A nanobody against the RNA polymerase subunit RPABC1

The starting design is a 118-residue nanobody modelled with all three of its binding loops, CDR1, CDR2 and CDR3, resting on the target. That target is RPABC1 from Gigasporaceae, a subunit shared by RNA polymerases I, II and III, and the sequence used may be just one domain of it. Every structure and binding outcome here is computed, and none has been measured.

Target sequence: MAYETYNKITSEDEFMRMFRIYRTTHEMLKDRGYVVPEGFDKYNYFHRHCVRDGELVKELMMFQVQKEHYPGDRILVLFPDIKTIGINYMKDVCVRLRDLEIGKAIIIYPGTFTIQASKAVQSMNTTEESLYKVELFSERELVVNITQHEFVPKHIVLSAEEKRALLKK

Starting nanobody: QVQLVQSGGGLVQAGGSLRLSCAASVRLSSFRMIGWYRQAPGKQRELVADIYSGGRTRYADSGKGRFTISRDNAKNTVYLQMNRLKPEDTAVYYCHAILILSPGEEAWGQGTQVTVSS

In silico complex, binder last:
Amino acid sequence: MAYETYNKITSEDEFMRMFRIYRTTHEMLKDRGYVVPEGFDKYNYFHRHCVRDGELVKELMMFQVQKEHYPGDRILVLFPDIKTIGINYMKDVCVRLRDLEIGKAIIIYPGTFTIQASKAVQSMNTTEESLYKVELFSERELVVNITQHEFVPKHIVLSAEEKRALLKK
Amino acid sequence: QVQLVQSGGGLVQAGGSLRLSCAASVRLSSFRMIGWYRQAPGKQRELVADIYSGGRTRYADSGKGRFTISRDNAKNTVYLQMNRLKPEDTAVYYCHAILILSPGEEAWGQGTQVTVSS
Repeated sequence: MAYETYNKITSEDEFMRMFRIYRTTHEMLKDRGYVVPEGFDKYNYFHRHCVRDGELVKELMMFQVQKEHYPGDRILVLFPDIKTIGINYMKDVCVRLRDLEIGKAIIIYPGTFTIQASKAVQSMNTTEESLYKVELFSERELVVNITQHEFVPKHIVLSAEEKRALLKK
Repeated sequence: QVQLVQSGGGLVQAGGSLRLSCAASVRLSSFRMIGWYRQAPGKQRELVADIYSGGRTRYADSGKGRFTISRDNAKNTVYLQMNRLKPEDTAVYYCHAILILSPGEEAWGQGTQVTVSS
């Protein structure tokens, strides 16, 4: 993987921002029927799991959860610290999903995607033979109030709006 | 249960090189992070280098520019190449990993002595 990451996260303000995203993400999954760890809503839990030697490591924010009555129904949640997500990152995600035997992923991205990476996600979500479904959320979307119940993947929403705009012409 | 088996290490003259190995009992994709800590006598255990699931690496200042962490996914093995070794690098080096599927679960290797003579 290239050195296209953001600067080190060492400030409490950034810790709190990332904690809010982390907490909102867990709440979204709880609302979907996944069993989430007790304490996910406590800063001390976040700090213990994600902060190492005074640095927040976003890759340690990664977690997996499963449905209460369907333990095989699992989803992997990733928080890449990558400015532009490319095809190599998406290939790594697929290898990880295969090795963990997980069919679904959520990627909470801080920046943007290459054209190839965007197409790969679209293909995974629409191809009958695909073993994996991947949802994309911007970090900005998940800093907001956790009482919002309509979390819509950014990729899917933007695609629909773009199509509607084109059809109006 | 995840096992981390270390190899390498030993006695080396100042300015020399050593390569430490850490072989995991599972695929490396099972870890959020795997890396190396060290502990010199009478000192606290300190980070040396980490490699994260996405391939990002992190280095402590004491070894930055001299140490390189790498992985071989086919062999489920992580390496620490240590060049231009100094007497202050003398310590027990521990392989350390954090798992994806067991939140909060960590694994530690058995420790490898590195001794750098002046």

Numbering runs sequentially along each chain and follows no antibody scheme. In the binder's CDR1, Arg27 and Ser29 meet target Asp99, while Arg32 lies against target Leu60 and Met62. In CDR2, Tyr52 covers target Val57, Glu59 and Leu60, Ser53 hydrogen-bonds to target Arg96, and Arg56 and Arg58 form salt bridges to the target loop carrying Asp53 and Glu55. CDR3 sets Ile98, Ile100 and Leu101 against target Leu60, Met62, Gln64 and Leu100. This design is the current lead as the trials begin.

Trial 1 makes the binder change Arg32Tyr in CDR1, and binding is predicted to be far poorer. The arginine rests on target Leu60 and Met62 and hydrogen-bonds to the Met62 backbone. With tyrosine, the nanobody cannot be placed reliably, so it is only an inference that a rigid ring fits badly where a flexible chain reaches the backbone.

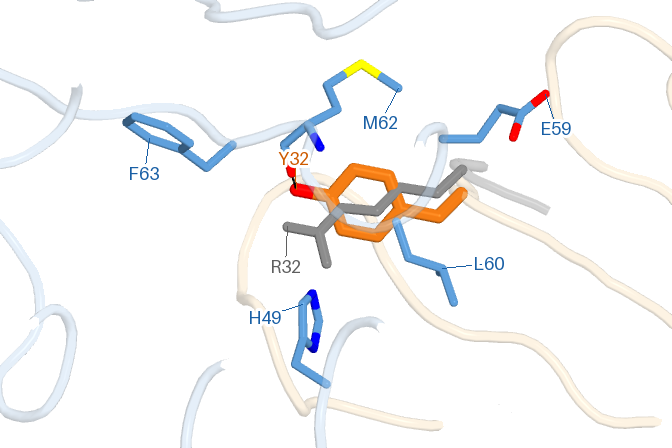
Arg32Tyr, with the old side chain in gray, the new one in orange, and target residues including Leu60 and Met62 in blue. Dashes in these pictures mark polar contacts in a single prediction; only those that persist from model to model count as bonds in the text.

Trial 2 combines Arg56Gln in CDR2 with Gly104Phe in CDR3. Against the current lead, this variant is predicted to bind far more weakly. Arg56 has a salt bridge to target Glu55, and Gly104 only grazes target His49. The variant has no dependable modelled position, and the lost charge, the added bulk or both could be responsible.

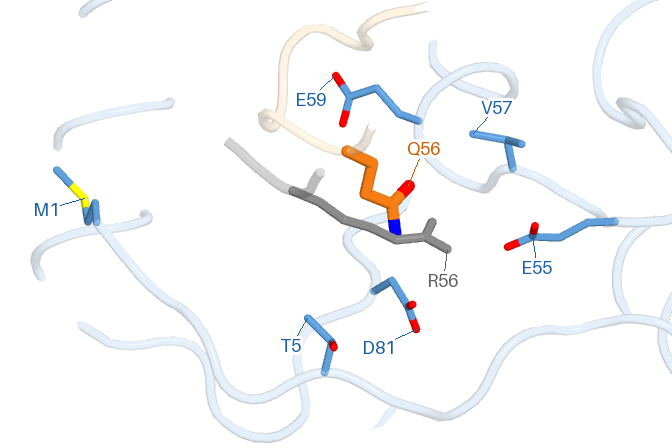
Arg56Gln, with target Glu55, Val57, Glu59 and Asp81.

In trial 3, the Arg56Leu variant is expected to bind less tightly than the current lead. The salt bridge to target Glu55 disappears, and leucine makes only a glancing contact with target Thr5. These acidic surroundings seem to suit a positive side chain better than a hydrophobic one.

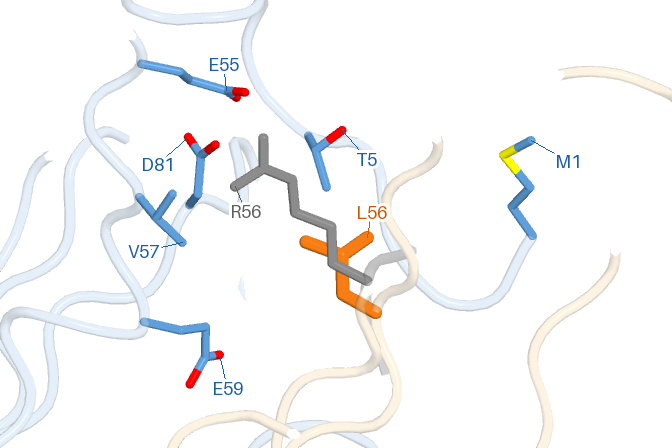
Arg56Leu, with target Thr5, Glu55 and Glu59.

Following Glu106Thr in CDR3, in trial 4, the target is predicted to be bound about as well as before. Neither side chain keeps a lasting contact with the target, which probably explains the indifference. The change is not kept.

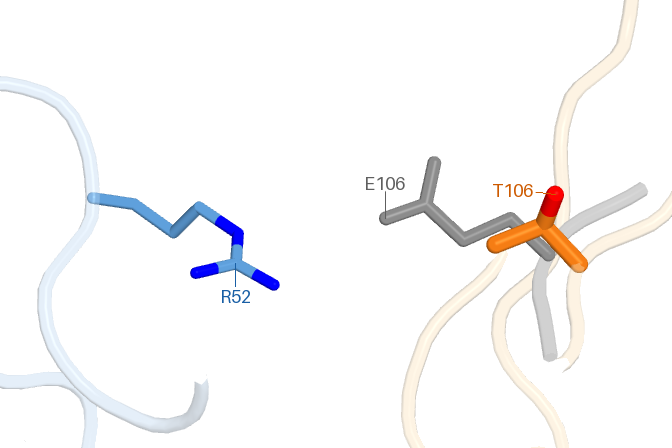
Glu106Thr, with target Arg52.

The Ser29Pro change in CDR1, trial 5, leaves predicted affinity about the same. Serine hydrogen-bonds to target Asp99, whereas proline gives up that bond and lies against both Asp99 and Leu100. The added nonpolar contact may offset the loss. The current lead retains serine.

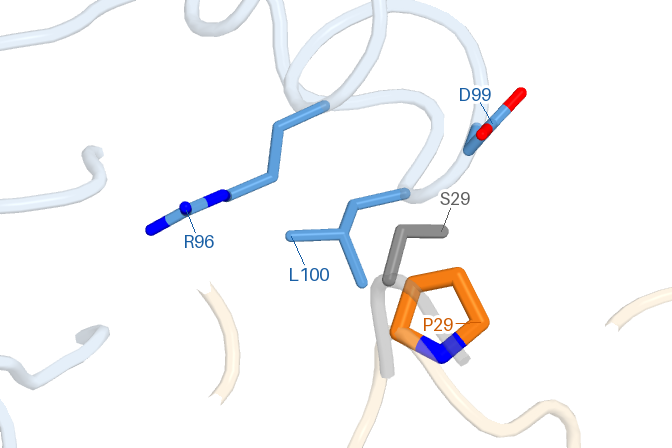
Ser29Pro, with target Arg96, Asp99 and Leu100.

I read trial 6, Tyr52Ser in CDR2, as a non-event for predicted binding. The ring spans target Val57, Glu59 and Leu60, while serine reaches only Glu59. However, binder Met33 now meets Val57 and Leu60, and binder Arg56 gains a salt bridge to target Asp81, so other residues appear to compensate. Tyrosine stays.

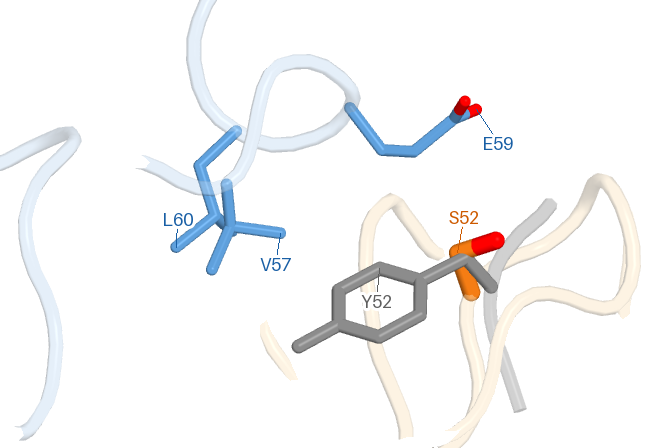
Tyr52Ser, with target Val57, Glu59 and Leu60.

If Arg27Leu is made in CDR1, as in trial 7, binding is expected to be comparable. Arginine forms a salt bridge with target Asp99 but also sits near the positive target Arg98. Leucine still touches Asp99 and sheds both the attraction and the repulsion, which may roughly cancel. It is not carried forward.

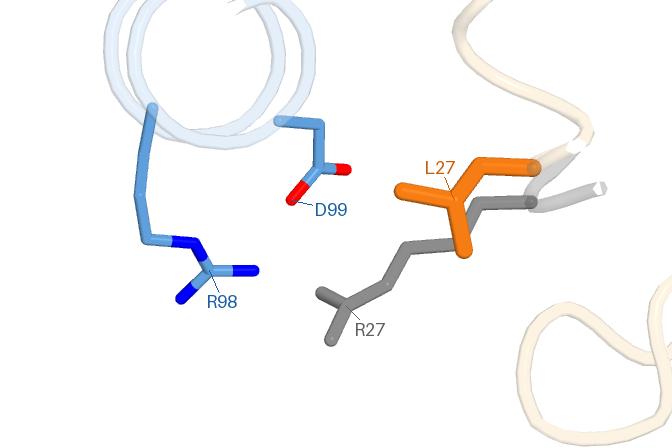
Arg27Leu, with target Arg98 and Asp99.

Trial 8 sets Ser29Ala plus Tyr52Trp against the current lead, and the variant's predicted binding is far weaker. Alanine cannot make serine's hydrogen bond to target Asp99, and tryptophan enlarges the ring that covers target Val57, Glu59 and Leu60. Crowding is plausible, but no trustworthy arrangement of the complex emerges, and the two effects cannot be separated.

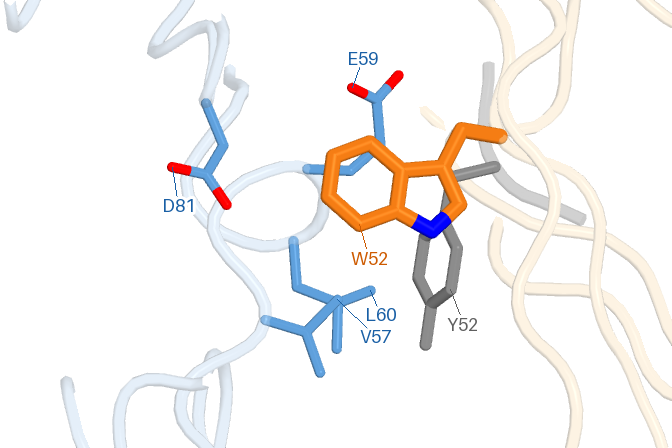
Tyr52Trp, with target Val57, Glu59, Leu60 and Asp81.

In trial 9, the CDR2 variant Ser53Arg is expected to bind less tightly than the current lead. Serine's hydrogen bond to target Arg96 gives way to contact between two positive side chains. The new arginine does form a salt bridge with target Asp92, and binder Arg32 and Arg56 gain contacts too, but repulsion from Arg96 may outweigh these gains.

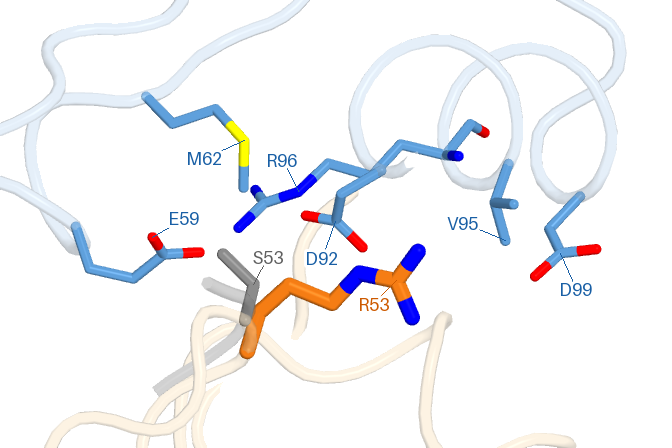
Ser53Arg, with target Asp92, Arg96 and Asp99.

Following Arg27Asn in CDR1 and Gly54Lys in CDR2, in trial 10, the target is predicted to be bound less well. Asparagine loses the salt bridge to target Asp99 and scarcely reaches it. Where glycine only skims target Glu59 and Arg96, lysine lies against target Tyr3 and Asp92 and brings its charge close to Arg96. That echoes trial 9, although either change could be at fault.

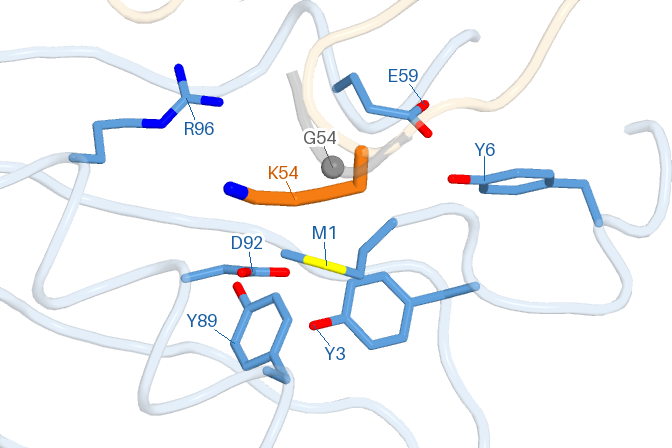
Gly54Lys, with target Tyr3, Glu59, Asp92 and Arg96.

The Leu101Phe change in CDR3, trial 11, boosts predicted affinity, and this variant becomes the current lead. Phenylalanine actually touches target Gln64 less than leucine does, so its own contacts do not explain the gain. Its neighbor Ile100, however, picks up target Phe63 and Gln64. The ring may help indirectly, by settling the loop against that target strand.

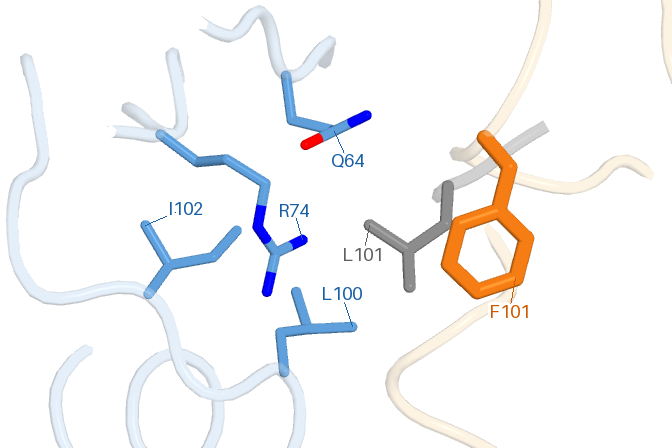
Leu101Phe, with target Gln64, Arg74, Leu100 and Ile102.

As I see it, trial 12, Met33Tyr in CDR1, is a large loss for predicted binding. Methionine only brushes target Arg52 and Leu60, while tyrosine rests against Leu60. Yet the hydrogen bonds from binder Ser29 to target Asp99 and from binder Tyr37 to target Arg52 vanish, as does the contact of binder Ile100 with target Phe63. The ring seems to gain its contact by disturbing the wider interface.

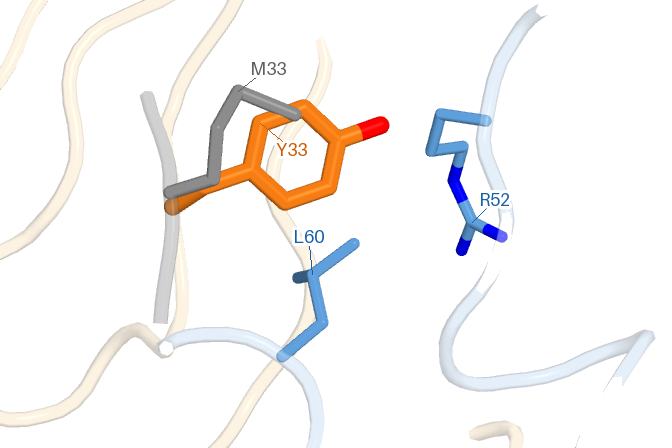
Met33Tyr, with target Arg52 and Leu60.

If Arg32Lys is made, as in trial 13, binding is predicted to be better. Lysine preserves the contacts with target Leu60 and Met62 and the hydrogen bond to the Met62 backbone, and it also bonds to the Leu60 backbone. Its compact charged tip probably fits among the backbone carbonyls better than arginine's broad one. Although binder Pro103 loses touch with target Tyr45, Lys32 joins Phe101 in the current lead.

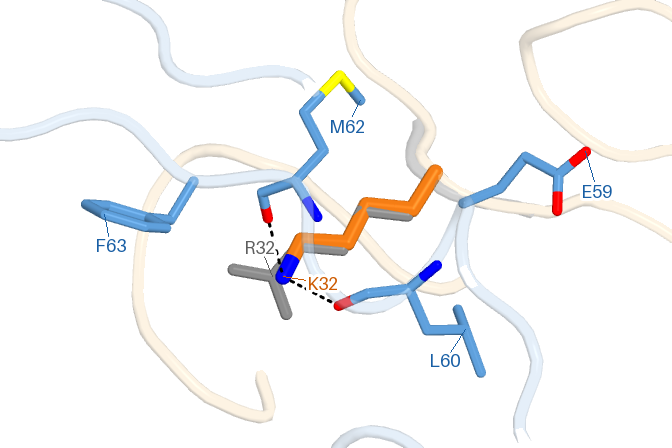
Arg32Lys, with target Glu59, Leu60, Met62 and Phe63.

Trial 14 compares Tyr52Asp with the current lead, and the variant is predicted to bind more weakly. Aspartate gives up target Val57 and Leu60 and puts a negative charge beside target Glu59. Among other shifts, binder Arg58 loses its salt bridge to target Asp53. Since the small, neutral serine is tolerated here in the starting design, charge is a likelier cause than lost bulk.

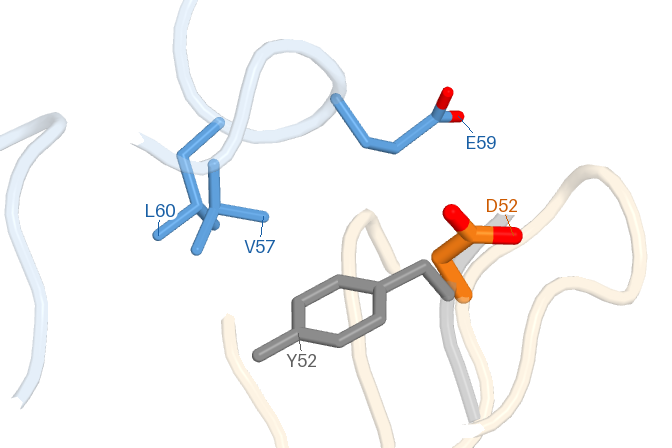
Tyr52Asp, with target Val57, Glu59 and Leu60.

In trial 15, the variant with Arg27Tyr and Gly54Ser is expected to bind more tightly than the current lead. Tyrosine stays against target Asp99 without the salt bridge, and serine turns glycine's faint contact with target Glu59 into a hydrogen bond. Meanwhile, binder Tyr52 leaves target Leu60, and binder Arg58 loses its bond to the backbone of target Arg52. The new hydrogen bond is an appealing explanation, but neither change is tested alone. Both are carried forward.

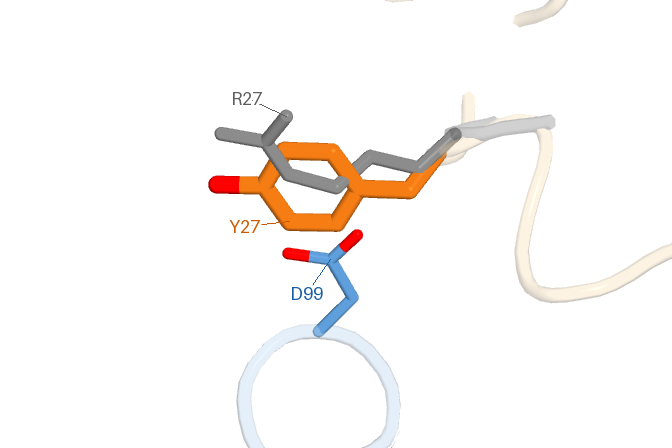
Arg27Tyr, with target Asp99.

Following Ser30Gly in CDR1, in trial 16, predicted binding is about equal to that of the current lead. Both residues only skim target Leu100, so the serine side chain appears to contribute little. The change is not adopted.

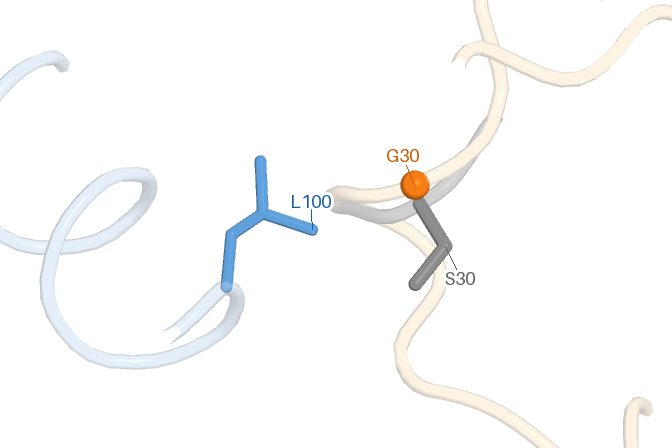
Ser30Gly, with target Leu100.

The Lys32Gly change, trial 17, severely compromises predicted affinity. The hydrogen bonds to the backbone of target Leu60 and Met62 are gone, and glycine hardly reaches either residue. CDR3 contacts shift as well, with binder Ile100 losing target Phe63 and Leu100. Together with the tyrosine and arginine results, this suggests that a long, flexible hydrogen-bond donor at position 32 anchors the interface.

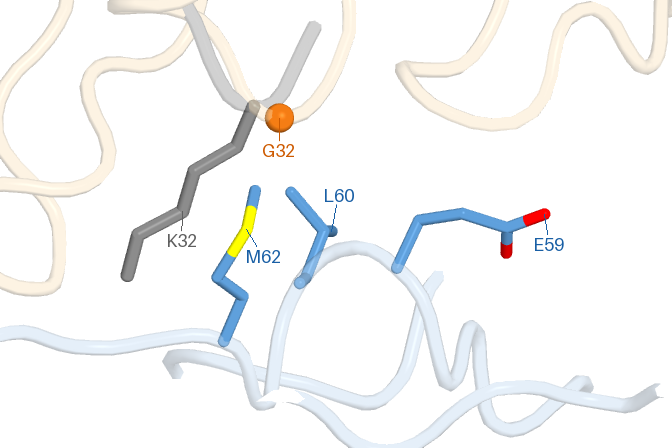
Lys32Gly, with target Glu59, Leu60 and Met62.

To my eye, trial 18, Ser30Tyr, makes no real difference to predicted binding. Tyrosine lies more fully against target Leu100 than serine does, and binder Phe101 gains contact with target Gln64. The extra contact brings no evident benefit, and serine remains.

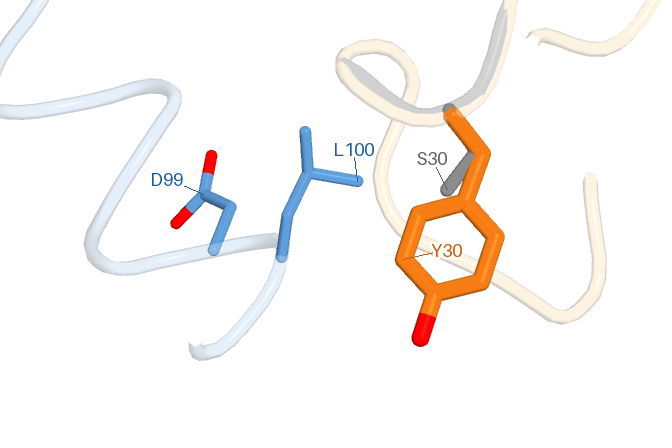
Ser30Tyr, with target Asp99 and Leu100.

The best design overall is the one from trial 15, which carries Arg27Tyr, Arg32Lys, Gly54Ser and Leu101Phe. It is predicted to bind far better than the starting design, and its interface is modelled with confidence.

Final nanobody: QVQLVQSGGGLVQAGGSLRLSCAASVYLSSFKMIGWYRQAPGKQRELVADIYSSGRTRYADSGKGRFTISRDNAKNTVYLQMNRLKPEDTAVYYCHAILIFSPGEEAWGQGTQVTVSS

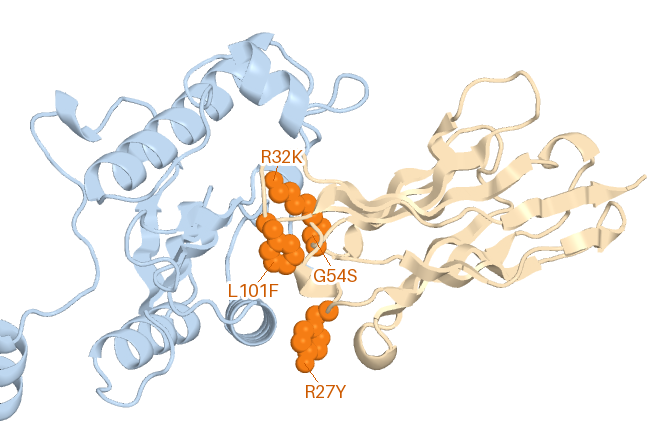
The whole final complex, with the target in pale blue, the binder in pale orange, and the side chains that differ from the start as orange spheres.

Against this target, the predictions favor a slender, positive side chain at binder position 32, with lysine the best of those tried, bonding to the backbone of target Leu60 and Met62. They also favor a hydrophobic CDR3. In the final model, Ile98 rests on target Leu60, Ile100 nestles among target Met62, Phe63, Gln64, Leu76 and Leu100, and Pro103 meets target Pro37. Phenylalanine is preferred to leucine at 101, where it has a backbone hydrogen bond with target Gln64.

In CDR2, the favored design directs positive charge at acidic residues, with Arg56 pairing with target Glu55 and Glu59, and Arg58 with target Asp53. It keeps positions 52 to 54 neutral, with tyrosine or serine acceptable at 52. Ser54 against target Glu59 and Tyr27 against target Asp99 are favored as a pair, while binder positions 29, 30 and 106 tolerate the single changes tried.

The predictions argue against tyrosine or glycine at binder position 32, tyrosine at 33, an acid at 52 beside target Glu59, removal of the charge at 56, and added positive charge next to target Arg96. Tryptophan at 52 and phenylalanine at 104 also deserve caution, although each is seen only alongside another change.